Engineer: The target is the medium/long-chain acyl-CoA thioesterase YigI from Mycobacteriaceae: MTAPQSIRELFDQLGLQEVPSPDDTLTMEMPVDERVVNTAGGLQGGLIATMADVAAGQLAARSTAFGNAIATTDLFIRYLRPIKIGPARAVAAILRTGRRSVVVQVDIYRGNDDQLAATATVNFAAIDPPA

The starting nanobody, numbered sequentially, is: QVQLQESGGGLVQPGGSLTLSCAASGYTKSISEMGWFRQAPGKENEGVAAIIIVSDGTTYADSVKGRFTISRDNAKDTVYLRMNSLKPEDTAIYYCASRDFYSYGYNAFSYWGQGTQVTVSS

Computed backbone of the complex, before any changes:
């Protein structure tokens, strides 16, 4: 296995990928294997938060006019159940679009029984291009 | 490391049609969205059309809706902009741009082609 040269390669190696999703939502999936679990066998919490930020950010970027630059300003996540059997499935939906902000809800489900395992709210600011 | 190359620009009469192509190369697996932007003389760059690679979902600027169509070839990393009913106001340099899937905390259209000139003259 080759060390990744970028964040893009790291996430590709982890299998984090977008899958088809209903209108106005965005869905990301990530497999759960021995490389990414904690000592209790559940998907590591920081990676769950990463899924939430990625899914929300992709959707937020698409919701602004022709992809003005955006940046995450905060992420609040609540972990509800362990994800021991993948794929983990993050579903993002816009809660609010303002002039310079986007608020996204992300619900993360587990693969064995499709129960809600985590829920997050992620906020983004629109950033003007540099001068 | 994505490279984008536009083609298909030229001179047309008002009411005419052109199709622009943009070929992507390099690490194209990471591309989540491709789009067309344009810059007319003395004006700021503006978005024209964009397509989401996973879903083929499209977005258009109000000024081109109904006249322009963005599409892509699933077998190739190529995006097209079909421009119909062209007006003198559409005269600009047209740029292809792409947005990566995996840019976190900051996400913008980061890769740009060299541009192709479209001139609509009466």
């Amino acid at each position: 296995m080759t060390a990744p040269q970028s964040i893009r390669e790291l996430f590709d190696q982890l299998g984090l990928q977008e899958v088809p999703s209903p209108d106005d939502t965005l869905t990301m999936e990530m497999p759960v294997d021995e490389r990414v679990v904690n000592t209790a066998g559940g998907l590591q919490g920081g990676l769950i938060a990463t899924m939430a930020d990625v899914a929300a950010g992709q959707l937020a970027a698409r919701s602004t006019a022709f992809g003005n630059a955006i940046a995450t300003t905060d992420l609040f996540i609540r972990y509800l159940r362990p994800i021991k059997i993948g794929p983990a499935r993050a579903v993002a939906a816009i809660l609010r679009t303002g002039r310079r902000s986007v608020v996204v809800q992300v619900d993360i489900y587990r693969g064995n029984d499709d129960q809600l395992a985590a829920t997050a709210t992620v906020n983004f600011a629109a950033i003007d291009p540099p001068a | 490391q994505v490279q984008l190359q536009e083609s298909g620009g030229g001179l047309v009469q008002p009411g005419g049609s052109l199709t622009l192509s943009c070929a992507a190369s390099g690490y194209t697996k990471s591309i989540s969205e491709m789009g067309w932007f344009r810059q007319a003389p003395g004006k700021e760059n503006e978005g024209v059309a964009a397509i989401i690679i996973v879903s083929d979902g499209t977005t258009y600027a109000d000024s081109v809706k109904g006249r322009f169509t963005i599409s892509r070839d699933n077998a190739k990393d190529t995006v097209y902009l079909r421009m119909n009913s062209l007006k003198p106001e559409d005269t600009a340099i047209y740029y292809c741009a792409s947005r990566d899937f995996y840019s976190y905390g900051y996400n913008a259209f980061s890769y740009w082609g060299q541009g192709t000139q479209v001139t609509v003259s009466s």

Analyst: All structures and binding effects here are computed, not measured.

Engineer: Would changing the binder's tyrosine 27 to leucine, phenylalanine 101 to tryptophan, tyrosine 102 to tryptophan and phenylalanine 109 to aspartate be expected to raise or lower binding?

Analyst: Lower it, the prediction says, and the mutant has no reliable pose. Aspartate removes the ring that rests on target Phe66, while tryptophan may crowd the space beside target Met28 and Gln58. Neither can be singled out.

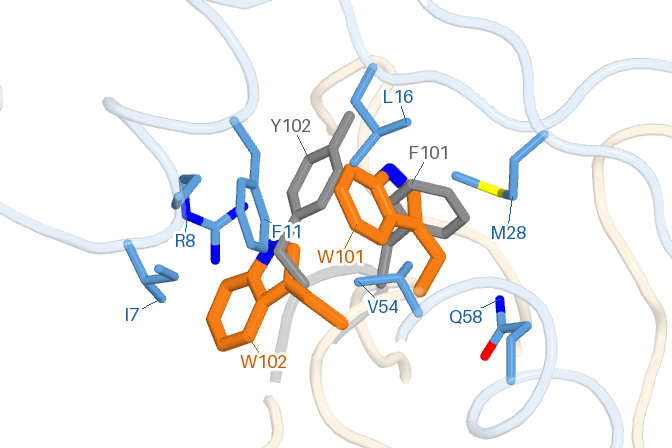
Tryptophans 101 and 102 near target Phe11, Met28 and Gln58, with old side chains gray, new ones orange and target residues blue. These views use one predicted model apiece and draw its polar contacts as dashes; the description keeps to bonds found in a majority of the models.

Engineer: Does changing valine 54 to leucine, threonine 59 to glutamate, aspartate 100 to alanine and phenylalanine 109 to leucine weaken the modelled hold?

Analyst: Yes, the predicted hold is far weaker, with no dependable pose. Alanine cannot keep Asp100's salt bridge to target Arg8, and two residues touching target Phe66 change at once.

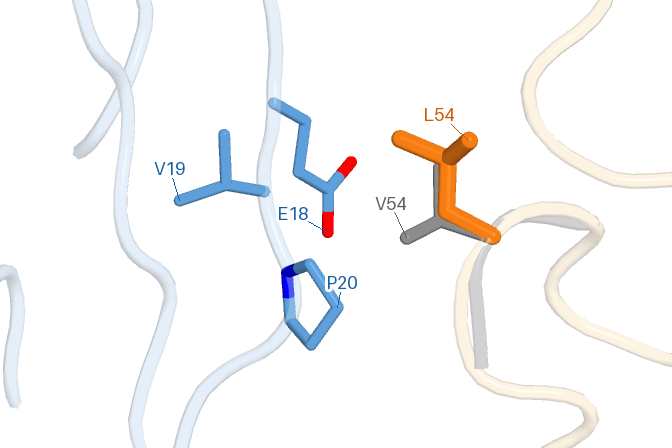
Valine 54 to leucine, overlaid on the earlier pose beside target Glu18, Val19 and Pro20.

Engineer: With alanine 50 to phenylalanine, is predicted binding tightened or loosened?

Analyst: Loosened greatly, by the look of the model. Ala50 in CDR2 lies against target Phe66, alongside the binder's Phe37 and Phe109. The mutant's placement is uncertain, but another ring probably overfills that space.

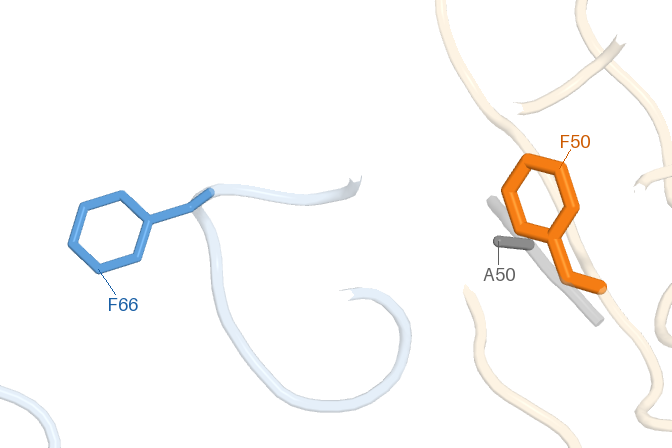
Alanine 50 to phenylalanine beside target Phe66.

Engineer: Would glycine 105 to proline be expected to raise or lower binding?

Analyst: Neither; predicted binding is about the same, so the start remains the running best. This CDR3 glycine only grazes target Ile70 to Thr72. Proline takes over the binder Tyr106's contacts with target Ala69 and Ile127, while Tyr106 instead hydrogen-bonds to target Asp53. Gains and losses may cancel.

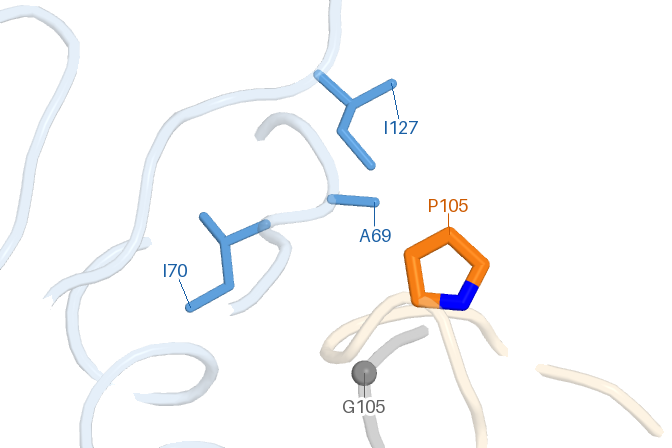
Glycine 105 to proline, superimposed near target Ala69, Ile70 and Ile127.

Engineer: Is the computed hold reduced by valine 54 to histidine, phenylalanine 101 to lysine, tyrosine 102 to phenylalanine and glycine 105 to leucine?

Analyst: Yes, sharply in the prediction, and no clear pose emerges. Lysine puts a charge where Phe101 meets target Met28, which may be costly, but the four effects are inseparable.

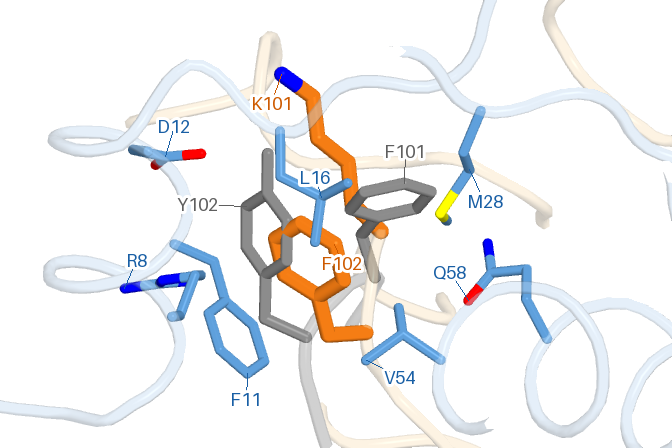
Phenylalanine 102 and lysine 101 near target Phe11, Leu16 and Met28.

Engineer: Do glutamate 33 to arginine, aspartate 100 to tyrosine, phenylalanine 101 to aspartate and phenylalanine 109 to valine tighten or loosen predicted binding?

Analyst: They are predicted to loosen it severely, leaving the pose unresolved. The salt bridge to target Arg8 is forfeited, and like charges could meet: Arg33 near target Arg62, and Asp101 near target Glu18.

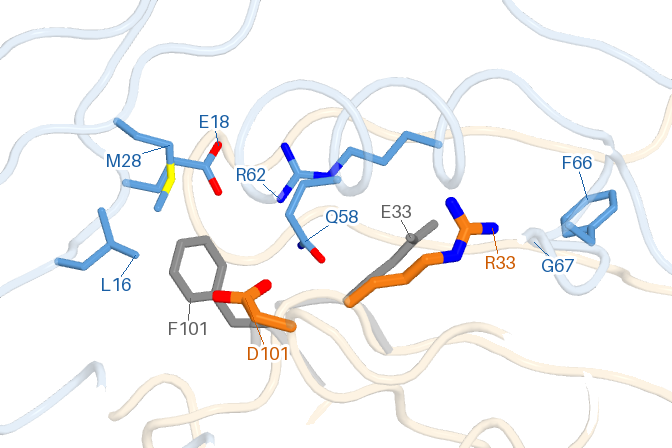
Arginine 33 and aspartate 101, overlaid on the earlier pose near target Glu18 and Arg62.

Engineer: Would tyrosine 27 to arginine, tyrosine 102 to arginine, glycine 105 to isoleucine and tyrosine 106 to leucine be expected to raise or lower binding?

Analyst: Lower it a great deal, as modelled. Without a trustworthy pose I can only infer why: both arginines could approach target Arg8, and the ring against target Ala69 and Ile127 disappears.

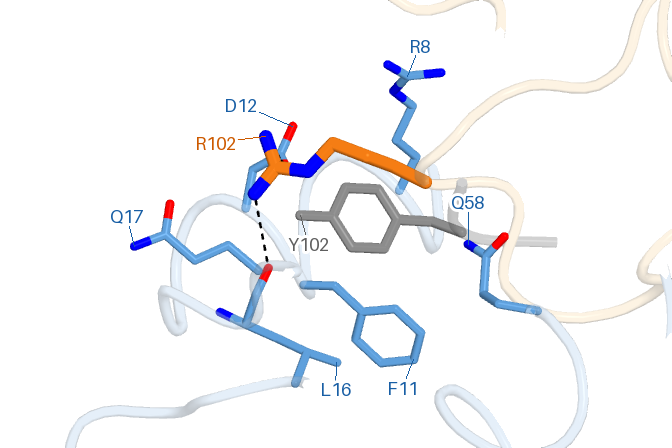
Tyrosine 102 to arginine near target Arg8, Phe11 and Asp12.

Engineer: Does glycine 105 to histidine weaken the predicted hold?

Analyst: Yes, the modelled hold drops, and the pose is uncertain. The spot beside target Ile70 to Thr72 tolerates compact proline, so histidine may be too bulky or polar.

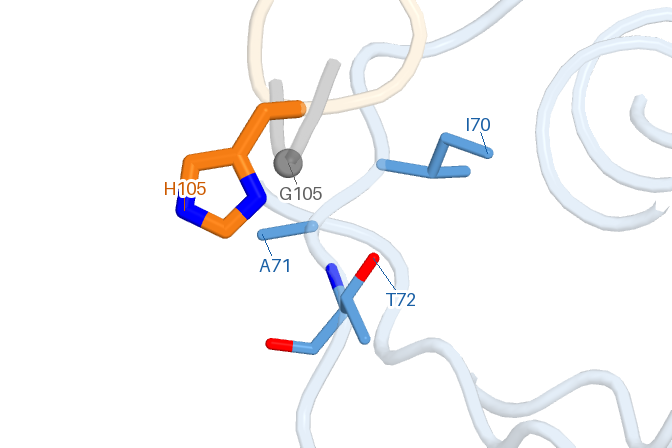
Glycine 105 to histidine, overlaid on the earlier pose beside target Ile70, Ala71 and Thr72.

Engineer: With arginine 99 to tryptophan, is computed binding tightened or loosened?

Analyst: Much loosened, going by the prediction, with no convincing pose. Arg99 in CDR3 lies against target Ala61 and Gly67. A broad, rigid ring probably cannot substitute for its slender, flexible chain.

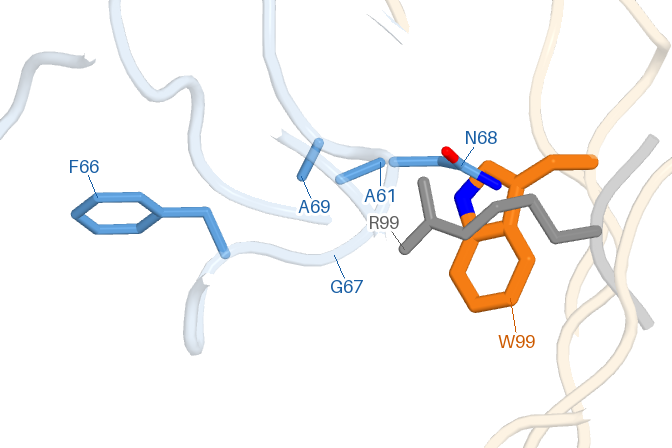
Arginine 99 to tryptophan near target Ala61, Phe66 and Gly67.

Engineer: Would arginine 99 to valine, tyrosine 102 to glutamate, tyrosine 106 to serine and phenylalanine 109 to isoleucine be expected to raise or lower binding?

Analyst: They are predicted to lower it, so the start is still the running best. The pose is unsettled, but shorter side chains may leave gaps at target Ala61, Phe66 and Ile127, and glutamate seems ill-suited to target Phe11.

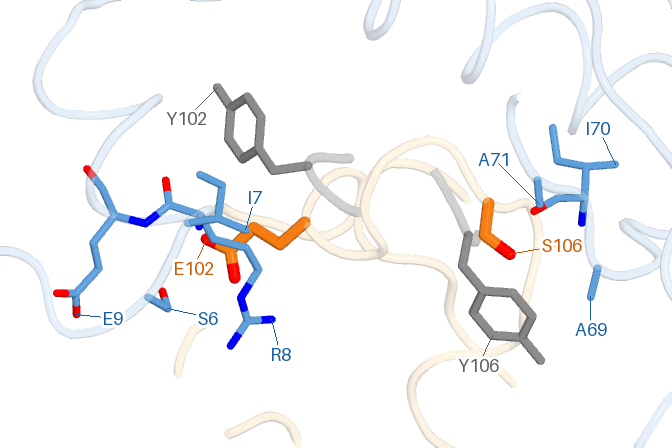
Glutamate 102 and serine 106, overlaid on the earlier pose near target Arg8 and Ala69.

Engineer: Is the modelled hold reduced by aspartate 56 to glycine, phenylalanine 101 to leucine, tyrosine 102 to phenylalanine and serine 110 to aspartate?

Analyst: No, the predicted hold is firmer, making this the running best. Tyr102 only brushes target Phe11, whereas phenylalanine nestles against target Arg8, Phe11, Leu16 and Val54. Losing the hydroxyl plausibly suits that largely nonpolar patch, though the same change appears in an earlier losing mutant. Leu101 keeps the old contacts and adds target Gln17. Positions 56 and 110 make no lasting contact, and no single change can take the credit.

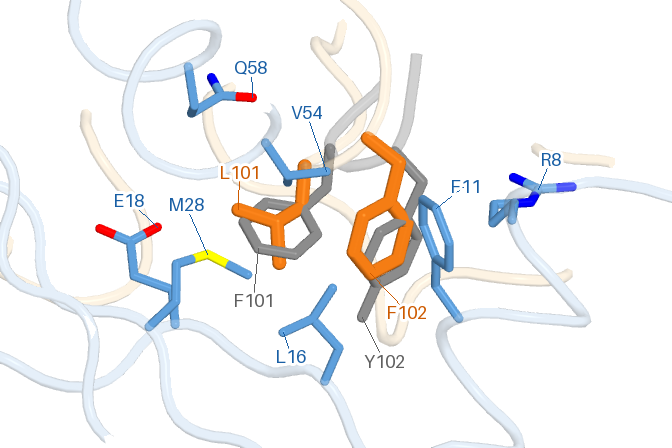
Phenylalanine 102 and leucine 101 among target Phe11, Leu16, Met28 and Val54.

Engineer: With aspartate 100 to arginine, is predicted binding tightened or loosened?

Analyst: Loosened, by the look of the model, and the pose becomes doubtful. Reversing the charge presumably turns the salt bridge with target Arg8 into repulsion.

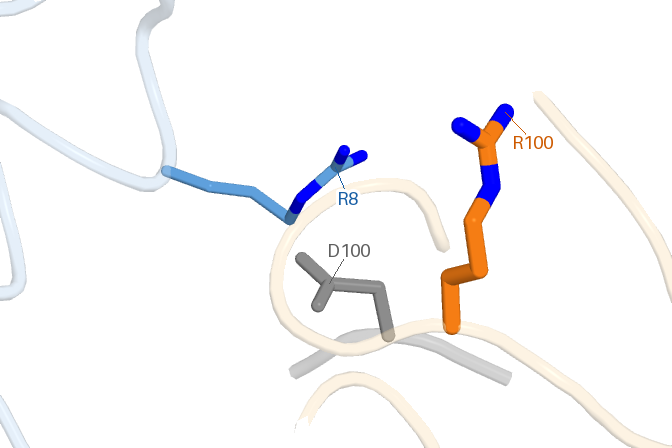
Aspartate 100 to arginine beside target Arg8.

Engineer: Would glutamate 33 to methionine, valine 54 to isoleucine, serine 103 to glycine and phenylalanine 109 to tryptophan be expected to raise or lower binding?

Analyst: Raise it, the prediction says, and all four join the running best. Met33 in CDR1 lies against target Arg62, which glutamate scarcely reaches. Ile54 keeps valine's contacts with target Glu18, Val19 and Pro20. Gly103's backbone hydrogen-bonds to target Gln58, which serine only grazes. Phe109 has no steady contact by now, but tryptophan's ring NH can bond to the backbone of target Ala65. Any of these may contribute.

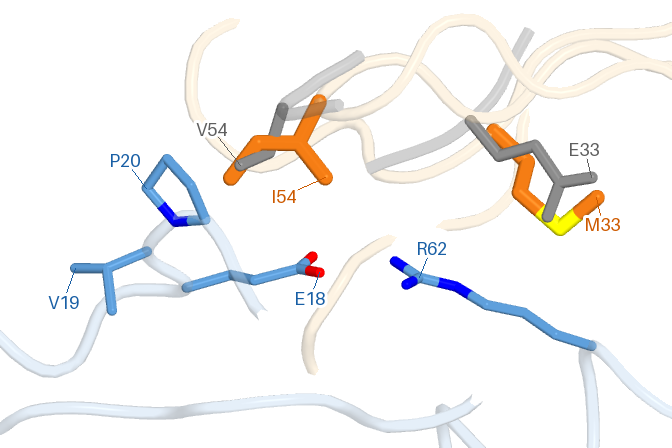
Isoleucine 54 and methionine 33 near target Glu18, Val19, Pro20 and Arg62.

Engineer: On this running best, does glycine 105 to proline weaken the predicted hold?

Analyst: No, the computed hold strengthens, and proline stays. It gives up glycine's backbone hydrogen bond with target Ile70 but rests on target Ala69 and Ile127. The binder's Tyr104 and Tyr106 gain hydrogen bonds to the backbones of target Thr72 and Asp53 respectively, though Tyr106 leaves target Ile127 and Pro130. Since this change is neutral in the starting design, its value apparently depends on the surrounding residues.

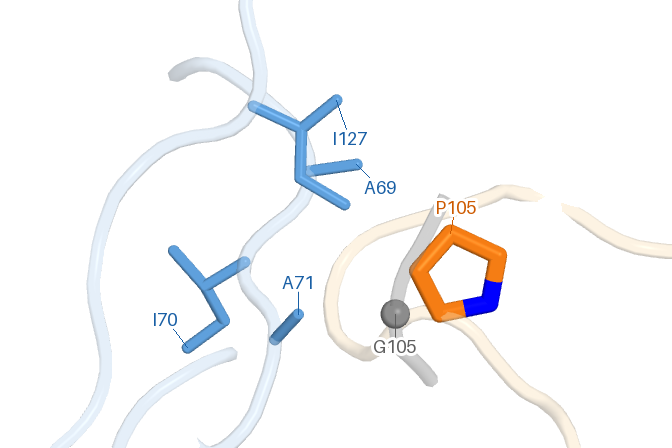
Glycine 105 to proline near target Ala69, Ile70, Ala71 and Ile127.

Engineer: With asparagine 107 to glycine, is modelled binding tightened or loosened?

Analyst: Tightened, going by the prediction, so glycine is kept. Asn107 hydrogen-bonds to target Thr64 and the backbones of Gly67 and Asn68, whereas glycine merely skims target Ala61 and Ala69. The binder's Tyr106 gains contact with target Gln58, but Ser32 and Tyr104 each lose a hydrogen bond. The contacts don't explain the improvement; perhaps glycine relieves loop strain.

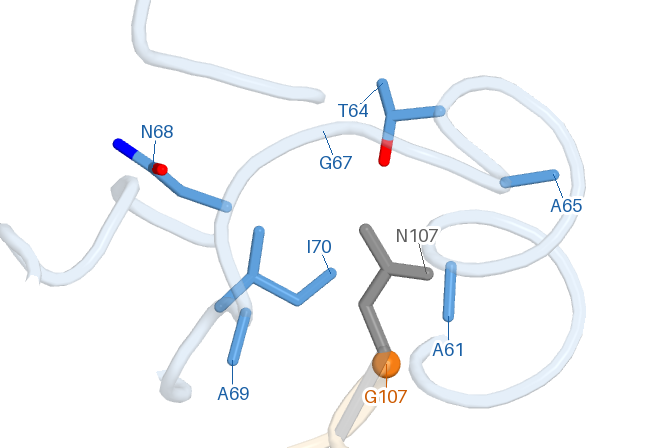
Asparagine 107 to glycine near target Ala61, Thr64, Gly67 and Asn68.

Engineer: Which design is best overall?

Analyst: This last mutant, with a confidently modelled interface and far better predicted binding than the start: QVQLQESGGGLVQPGGSLTLSCAASGYTKSISMMGWFRQAPGKENEGVAAIIIISGGTTYADSVKGRFTISRDNAKDTVYLRMNSLKPEDTAIYYCASRDLFGYPYGAWDYWGQGTQVTVSS

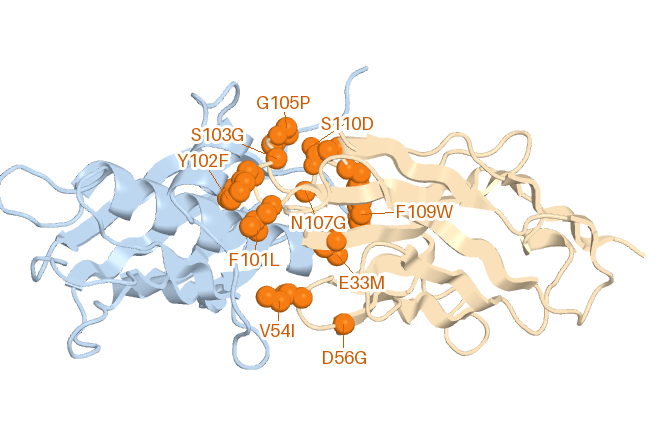
The final complex, with the target pale blue, the binder pale orange and changed side chains as orange spheres.

Engineer: What does this target want from a binder?

Analyst: The predictions favor a close-fitting, largely nonpolar CDR3: Leu101 against target Met28 and Gln58, Phe102 against target Phe11 and Leu16, and Pro105 against target Ala69 and Ile127. Tyr106 bonds to target Asp53 and Ile70, and glycine is preferred at 107. In CDR2, Ile54 covers target Glu18 to Pro20, while small Ala50 leaves room for target Phe66.

They also favor an acidic residue at 100 for target Arg8, and Arg99, which ends up bonding to the backbones of target Ala61 and Ala65. They disfavor large rings at 50 and 99, histidine at 105 and a positive charge at 100. Charges at 101 or 102 also look unpromising, though those appear only alongside other changes.